# Antibody Fv designs against a rhodanese domain-containing protein

The target was a rhodanese domain-containing protein from a Marinimicrobia bacterium.

Target sequence: MFKKKAYFKCISITEAKAVIKSKNAAFVDIRDESSFSNSHIPNAIHLTKNNMDSFLKNKNKYDHLIVYCYHGILSRDAAEFFIKQGFKNVYSLNGGFSEYAQTQTELQRNNEAKEIL

Starting Fv, numbered sequentially along each chain: VH: DVQLQESGPSLVKPSQTLSLTCSVTGDSDSNQAWSWIRKFPGNRLEYMGYVYLNIIKHYNPSLKSRISITRDTSKNQYYLDLNSVTTEDTATYYCANADLEYWGQGTLVTVSA VL: DIVLTQSPATLSVTPGNSVSLSCRASQSVVKYLHWYQQKSHESPRLLIKAASERESGIPSRFSGSGSGTDFTLSINSVETEDFGMYFCQQAKQMPLTFGGGTKLEIK

Predicted structure:
């Protein structure tokens, strides 16, 4: 059995959009229940104490995991943890949900500007 | 409306273990990560570390093997243990959420013979 | 670790005047820089997050700017309740680190 340094990548929202198109790719939200229920990246898996064991047992279901938290710090430690658990390709989303939400607000503002004629 | 309250001894002898409890009330969520921070005499703040679900932890390298942060989800409490303290560990200790938005009142711990 | 250097260490100001507090990071923190106020015998209070996002309930005379390595907290028309310590904190990477603080005091 190899003992190699765990590798995860820190990626931008733009890079995450490309990764999520891959086979068996998923966003993983590690934020609290209130934050997830209020707003989250579409189709994200909300990781909780209740589903952690099942999620870890089903690691072979996923080829790509994009882990995010509020601001992109906790998700780096989580990404390293998942690599050590045997997940294949793991990423941490830079800026977390906070930056994702800002990007979505900017897209909405730009669309509304195009609709004003 | 999240409230955090530190509790524990105010005086600890050198070489002993400093043990503090953070109690969380209000709209806290059991899935959140919780942090400890300390403020030394002279106003220097030091981030000590966090715990998330008792599974994912991060400790400041300056504290290495001396620090342990654990959580009791059934009591909505989390704990700081700092081993082998010296007078240089005299500080005001705060608990906070992972994003450092909500801070406890702080508790002064003096390490003295 | 990312080192945050705050200047000046002490800033004396007459109420009604405006001031700017500097925070410089040893490497880029992008926008992940927060500002806190701490008055005597109180816990830190978050003022500004992500360089420029004012927290709910914080007076509009407080504003933040900057990105990368150079950040500024501005207080327009300082009030007597504003005197105390101000800390910057980076949230780009672990361990989270704080600046040494700026003491804002009455001139």
């Amino acid at each position: 059995m190899f003992k190699k340094k765990a590798y995860f990548k820190c990626i931008s929202i733009t890079e995450a959009k490309a990764v999520i198109k891959s086979k068996n790719a998923a966003f993983v939200d590690i934020r609290d229940e209130s934050s997830f229920s209020n707003s989250h990246i579409p189709n994200a898996i909300h990781l909780t104490k209740n589903n952690m064991d099942s999620f870890l047992k089903n690691k072979n279901k996923y080829d790509h995991l994009i882990v995010y938290c509020y601001h992109g710090i906790l998700s780096r430690d989580a990404a390293e943890f998942f690599i050590k658990q045997g997940f294949k390709n793991v990423y941490s989303l830079n800026g977390g949900f906070s930056e994702y939400a800002q990007t979505q607000t900017e897209l909405q503002r730009n669309n509304e500007a195009k609709e004003i004629l | 409306d999240v409230q955090l309250q530190e509790s524990g001894p105010s005086l600890v002898k050198p070489s002993q273990t400093l043990s503090l409890t953070c109690s969380v009330t209000g709209d806290s969520d059991s899935n959140q990560a919780w942090s400890w921070i300390r403020k030394f005499p002279g106003n220097r703040l030091e981030y000590m570390g966090y715990v998330y679900l008792n599974i994912i932890k991060h400790y400041n390298p300056s504290l290495k093997s001396r620090i342990s942060i654990t959580r009791d989800t059934s009591k909505n409490q989390y704990y700081l243990d700092l081993n082998s303290v010296t007078t240089e560990d005299t500080a005001t200790y705060y608990c906070a959420n992972a994003d450092l938005e909500y801070w406890g009142q702080g508790t002064l711990v003096t390490v003295s013979a | 670790d990312i080192v945050l250097t705050q200047s000046p260490a002490t800033l004396s100001v007459t109420p009604g005047n405006s001031v700017s507090l500097s925070c410089r990071a040893s490497q880029s923190v992008v926008k992940y820089l927060h500002w806190y106020q701490q008055k005597s015998h109180e816990s830190p209070r978050l003022l500004i997050k992500a360089a420029s996002e004012r927290e709910s309930g914080i007076p509009s005379r407080f504003s933040g700017s900057g990105s990368g390595t150079d950040f500024t907290l501005s207080i327009n028309s300082v009030e007597t309740e504003d005197f105390g310590m101000y800390f910057c904190q980076q949230a780009k990477q672990m361990p989270l680190t704080f600046g040494g603080g700026t003491k804002l005091e009455i001139k």

All structures and binding outcomes described here were computed, and none was measured.

## VH CDR-H1 and CDR-H2

The first design, VH S30→R with VH Y50→M, left the predicted hold on the target far looser than that of the starting Fv, which remained the current lead. In CDR-H1, S30 had only grazed target K49, whereas Y50 in CDR-H2 had rested against target L74 and D77 and hydrogen-bonded to D77. The edited Fv yielded no reliable bound model. Methionine lacks both ring and hydroxyl, a plausible cost, though the arginine may also have contributed.

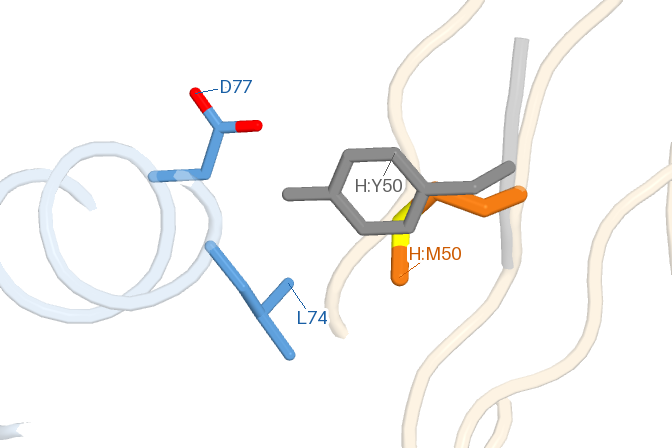
VH Y50→M beside target L74 and D77, with the old side chain gray, the new one orange and target residues blue. These views use one predicted model apiece and draw its polar contacts as dashes; some don't hold up in repeat predictions, and the text doesn't count them.

Owing to VH Q32→N and VH H58→R, the complex was predicted to strengthen, and this design became the current lead. Q32 had scarcely reached target D32, but the shorter asparagine hydrogen-bonded to the backbone of target I30, R31 and L47. In CDR-H2, arginine replaced the histidine's hydrogen bond to target D77 with a salt bridge. VH S30 also gained contact with target E33. Both edits offered plausible gains, but their shares could not be separated.

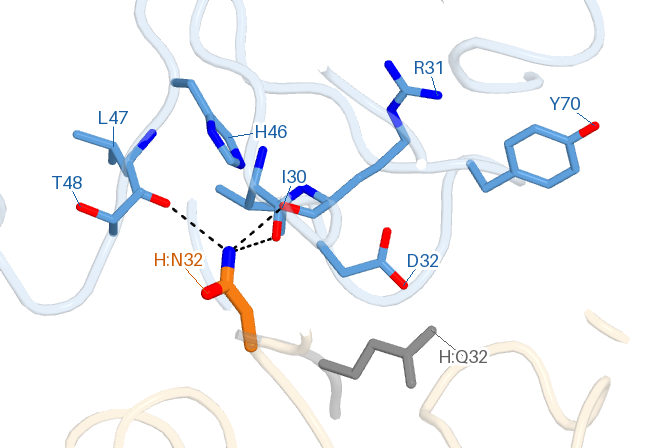
VH Q32→N with target I30, R31, D32, H46, L47, T48 and Y70.

For the binder carrying VH D29→E, VH Y52→F and VL L96→I, predicted association was disfavored relative to the current lead. Position 29 had no stable contact either way, and VL 96 in CDR-L3 stayed at the fringe of target I73. Y52 had lain against target I30 and M52, while phenylalanine kept only I30. Contacts from VH S30 to target E33 and VL K31 to target Q102 also disappeared, so the cost may have been distributed.

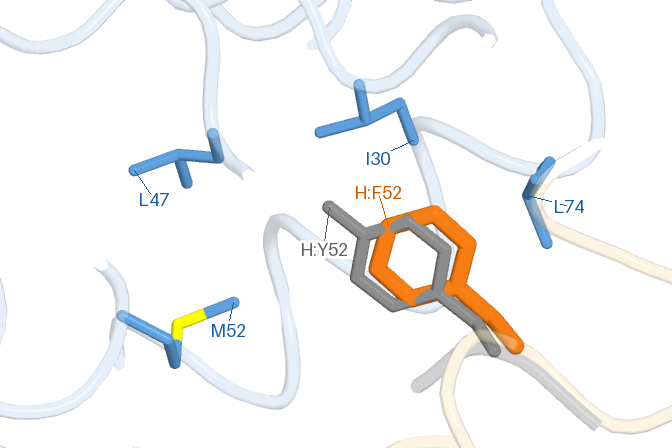
VH Y52→F with target I30, L47, M52 and L74.

VH D27→N with VH R58→W left the modelled hold far looser than the current lead's. Neither residue at position 27, in CDR-H1, engaged the target consistently. Tryptophan at 58 gave up the salt bridge and only brushed target D77, and contacts with target E33, G95 and Y70 were lost elsewhere. Placing a bulky neutral ring where a cation had met a carboxylate was the likelier cause.

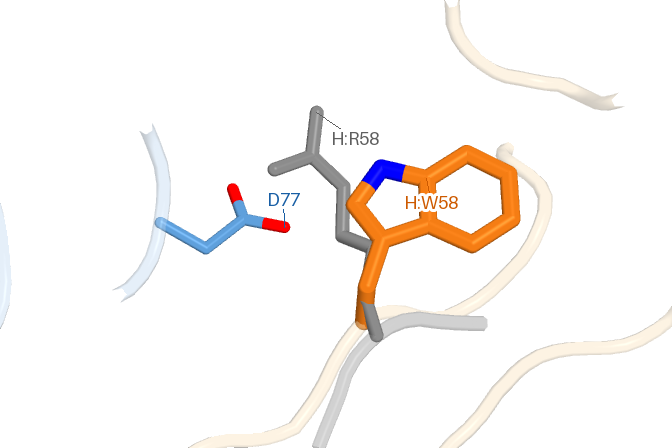
VH R58→W beside target D77.

Owing to VH N32→D and VH Y50→W, the computed complex weakened sharply against the current lead. No dependable bound arrangement emerged. Aspartate lacks the amide NH₂ with which N32 could donate hydrogen bonds to the target backbone, and tryptophan lacks the hydroxyl that Y50 could offer target D77. Either loss might have sufficed.

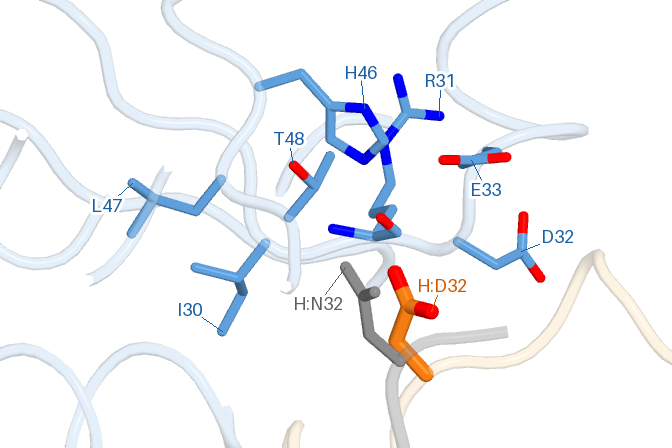
VH N32→D with target I30, R31, D32, E33, H46, L47 and T48.

## VL CDR-L1 and the VH loops

For the binder carrying VH N32→D and VL Y32→D, predicted association was strongly disfavored relative to the current lead. The VH aspartate lost the hydrogen bonds to the target backbone and brought a negative charge close to target D32, while neighboring VH S30 and N31 lost contacts too. In CDR-L1, Y32 had touched target G95 and hydrogen-bonded to target E99, but its replacement made no lasting contact. Both new carboxylates occupied sites near target acids, suggesting repulsion.

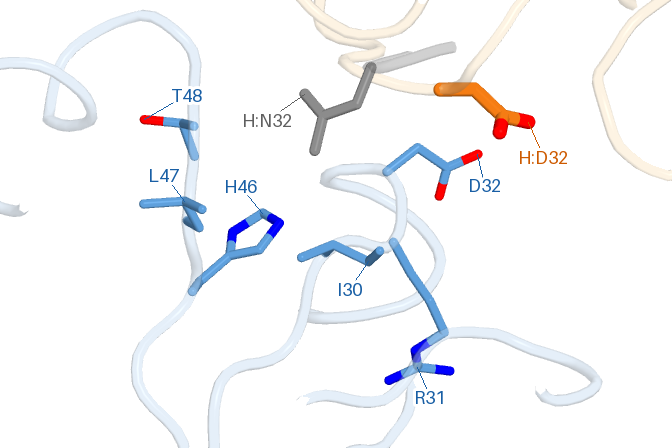
VH N32→D with target I30, R31, D32, H46, L47 and T48.

VH D29→E with VL Y32→G left the predicted hold about as it was, and the current lead was retained. E29 just reached target K49. Glycine gave up the tyrosine's contacts with target G95 and E99, and the hydrogen bond to target Q102 passed from VL K31 to VL E53. The VL tyrosine thus appeared dispensable, implying that the preceding design had suffered more from added negative charge or lost VH N32 bonds than from removal of this ring.

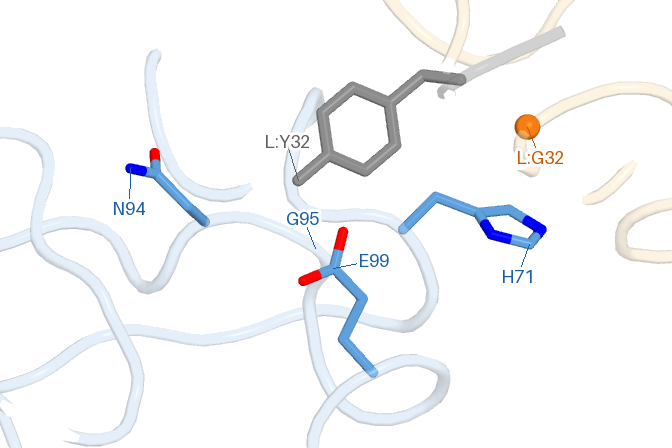
VL Y32→G with target H71, N94, G95 and E99.

Owing to VH D27→N, VH L53→W and VL L96→I, the complex was predicted to weaken relative to the current lead. N27 grazed target S34, and I96 settled against target I73. In CDR-H2, L53 had contacted target T48 and K49, but tryptophan retained only K49. VH N32 also lost its bond to the target L47 backbone, and VL K31 its bond to target Q102. The large ring may have disturbed the fit along target residues 47–49.

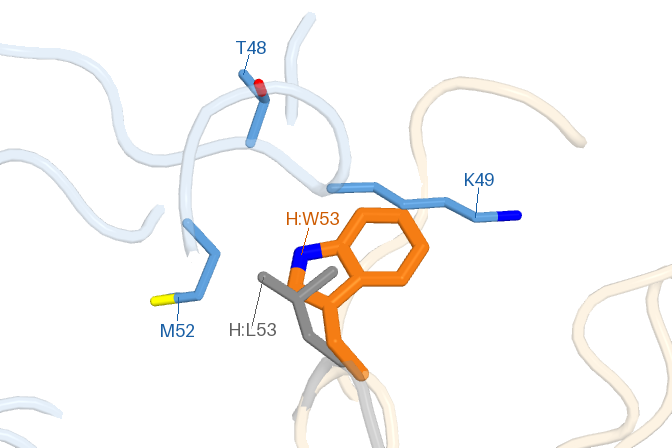
VH L53→W with target T48, K49 and M52.

For the binder carrying VH A33→R, VL K31→D and VL K49→R, computed association was heavily disfavored relative to the current lead. A33 in CDR-H1 had sat at the edge of target L74, K31 in CDR-L1 had hydrogen-bonded to target Q102, and framework K49 to target Y70. The edited Fv could not be placed with confidence. A long charged side chain beside a leucine was one possible cause, and the VL charge reversal another.

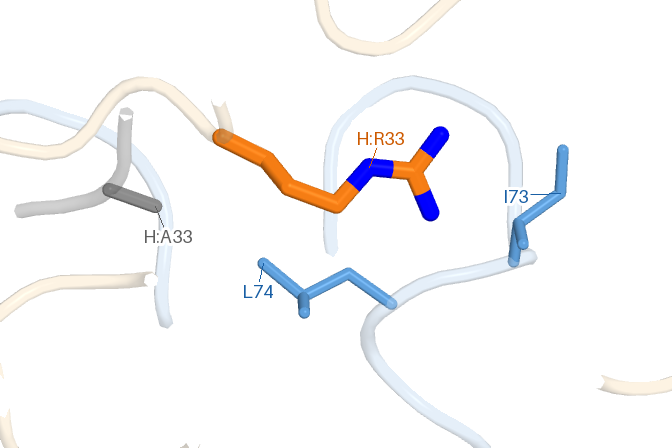
VH A33→R with target I73 and L74.

## VH CDR-H2 and CDR-H3

VH Y52→T with VH R58→H left the predicted hold looser than the current lead's. Threonine lost the tyrosine's contacts with target I30 and M52, although VH L53 gained contact with target I30 and L47 while leaving K49. The restored histidine still hydrogen-bonded to target D77 but formed no salt bridge. This fitted a preference for arginine at 58, though the small, polar threonine could also have been responsible.

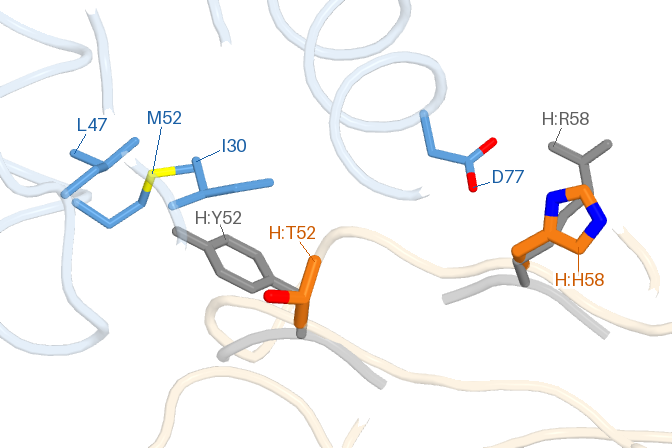
VH R58→H and VH Y52→T with target I30, L47, M52 and D77.

Owing to VH Y52→L and VH D99→E, the modelled complex strengthened, and this design became the current lead. Leucine exchanged the tyrosine's packing for light contacts with target I30, L74 and A78, and adjacent VH L53 gained target L47. In CDR-H3, the longer glutamate lay against target Y70, which aspartate had only skimmed. VL contacts with target G95, H71 and Y70 were lost. An aliphatic residue may have suited the nonpolar patch, but the glutamate could equally have supplied the gain.

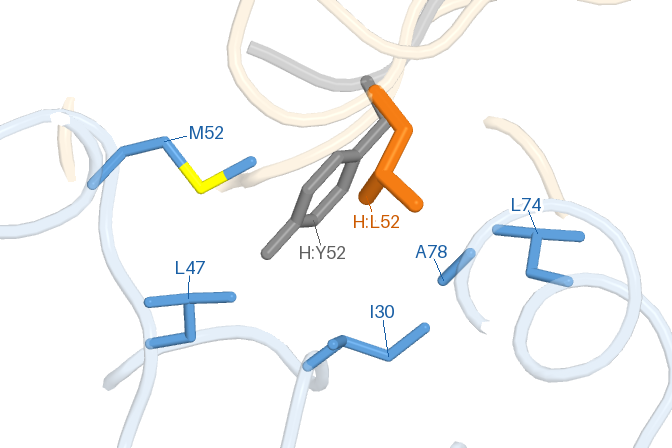
VH Y52→L with target I30, L47, M52, L74 and A78.

## VH CDR-H1 and neighboring contacts

For the binder carrying VH N31→R and VH L53→V, predicted association was strongly disfavored relative to the current lead. Arginine kept the asparagine's contact with target D32 and added a salt bridge. However, L53 had spanned target I30, L47, T48, K49 and M52, and the shorter valine reached only T48 and M52. The lost packing probably outweighed the new ion pair, unless the arginine was itself poorly accommodated.

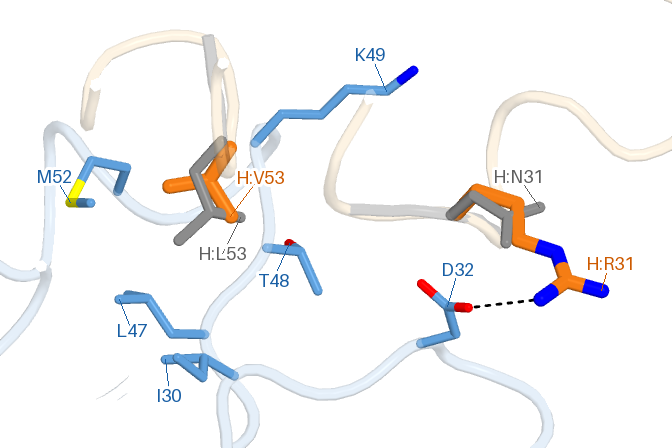
VH L53→V and VH N31→R with target I30, D32, L47, T48, K49 and M52.

VH N31→I, VH I55→V and VL E53→T left the predicted hold tighter, and this design became the current lead. Isoleucine stayed against target D32, and the backbones of VH I31 and S28 gained hydrogen bonds to target K49. Valine in CDR-H2 kept target F81 but lost M52, while VL 53 in CDR-L2 had no persistent contact before or after. Better seating of CDR-H1 was a possible explanation, although no edit was isolated.

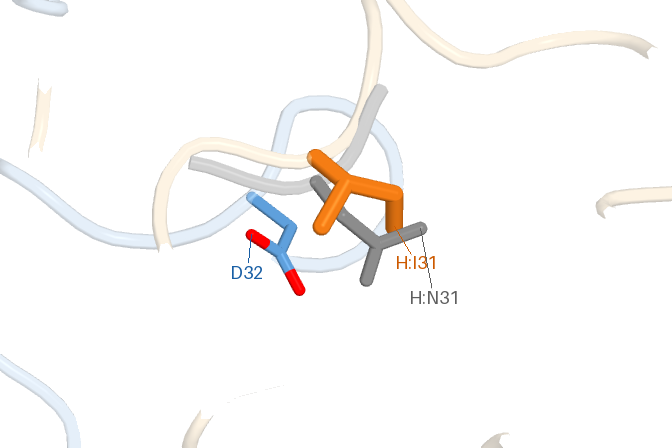
VH N31→I beside target D32.

Owing to VH S30→H and VL K92→I, the complex was predicted to stay about as stable as before, so the current lead was kept. Histidine preserved both the packing and the backbone-to-backbone hydrogen bond with target E33, a bond that requires no particular side chain. VL 92 in CDR-L3 remained peripheral, near target I73 and now R76. VH S28, I31 and L53 lost their contacts with target K49 without evident cost, which cast doubt on those bonds as the source of the preceding gain.

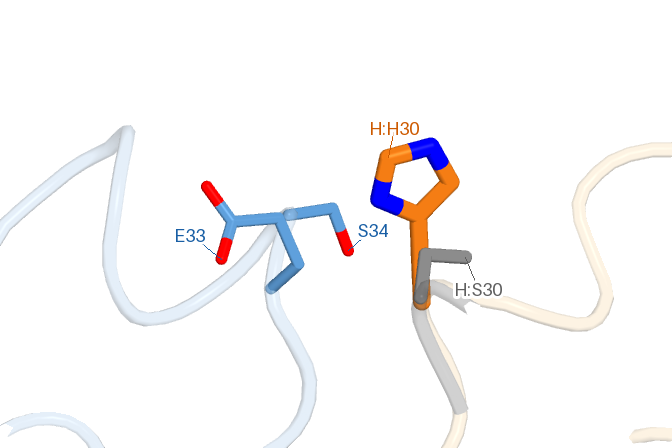
VH S30→H with target E33 and S34.

For the binder carrying VH A33→L and VH Y50→S, predicted association was greatly disfavored relative to the current lead. Leucine made fuller contact with target L74 than alanine had, but serine lost all of the tyrosine's contacts with target L74 and D77. Serine's hydroxyl presumably could not reach D77 without the ring, although crowding by the leucine was not excluded.

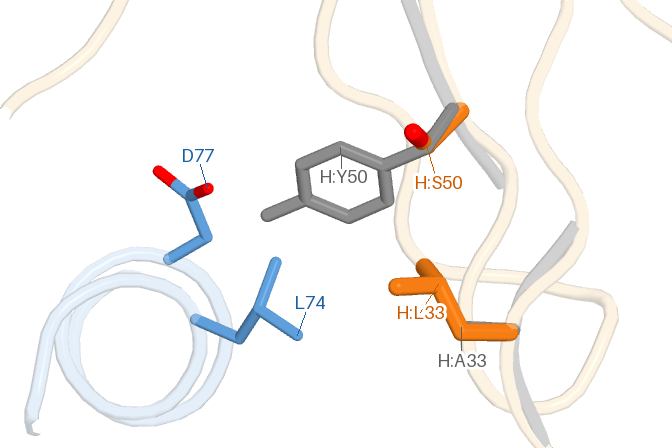
VH Y50→S and VH A33→L with target L74 and D77.

## The complete interface

The best design combined VH N31→I, Q32→N, Y52→L, I55→V, H58→R and D99→E with VL E53→T. It was predicted to bind far better than the starting Fv, with a confidently modelled interface.

Final sequence: VH: DVQLQESGPSLVKPSQTLSLTCSVTGDSDSINAWSWIRKFPGNRLEYMGYVLLNVIKRYNPSLKSRISITRDTSKNQYYLDLNSVTTEDTATYYCANAELEYWGQGTLVTVSA VL: DIVLTQSPATLSVTPGNSVSLSCRASQSVVKYLHWYQQKSHESPRLLIKAASTRESGIPSRFSGSGSGTDFTLSINSVETEDFGMYFCQQAKQMPLTFGGGTKLEIK

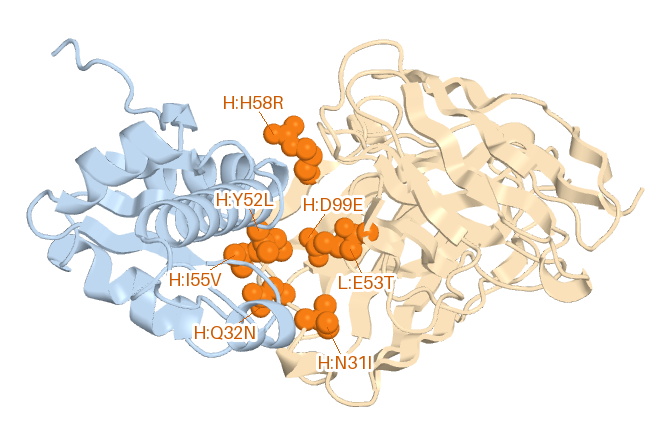
The whole final complex, with the target pale blue, the binder pale orange and side chains that differ from the start as orange spheres.

The predictions favored an interface carried mainly by VH. Around target L74 and D77, they favored tyrosine at VH 50 for packing and hydrogen bonding, and arginine at VH 58 for a salt bridge. The target backbone at I30, R31 and L47 was best met by a short neutral amide at VH 32. Aliphatic side chains suited the adjoining surface: leucines at VH 52 and 53 near target I30 and L47–M52, and VH V55 and I56 against target F81. VH I31 on target D32 and VH E99 on target Y70 also belonged to favored designs. VH 30, VL 32 and VL 92 each tolerated a substitution.

The predictions disfavored designs that replaced VH Y50 or R58, put aspartate at VH 32 beside target D32, enlarged VH A33, or changed VH L53 to tryptophan or valine. Because every design combined edits, these preferences remained inferences.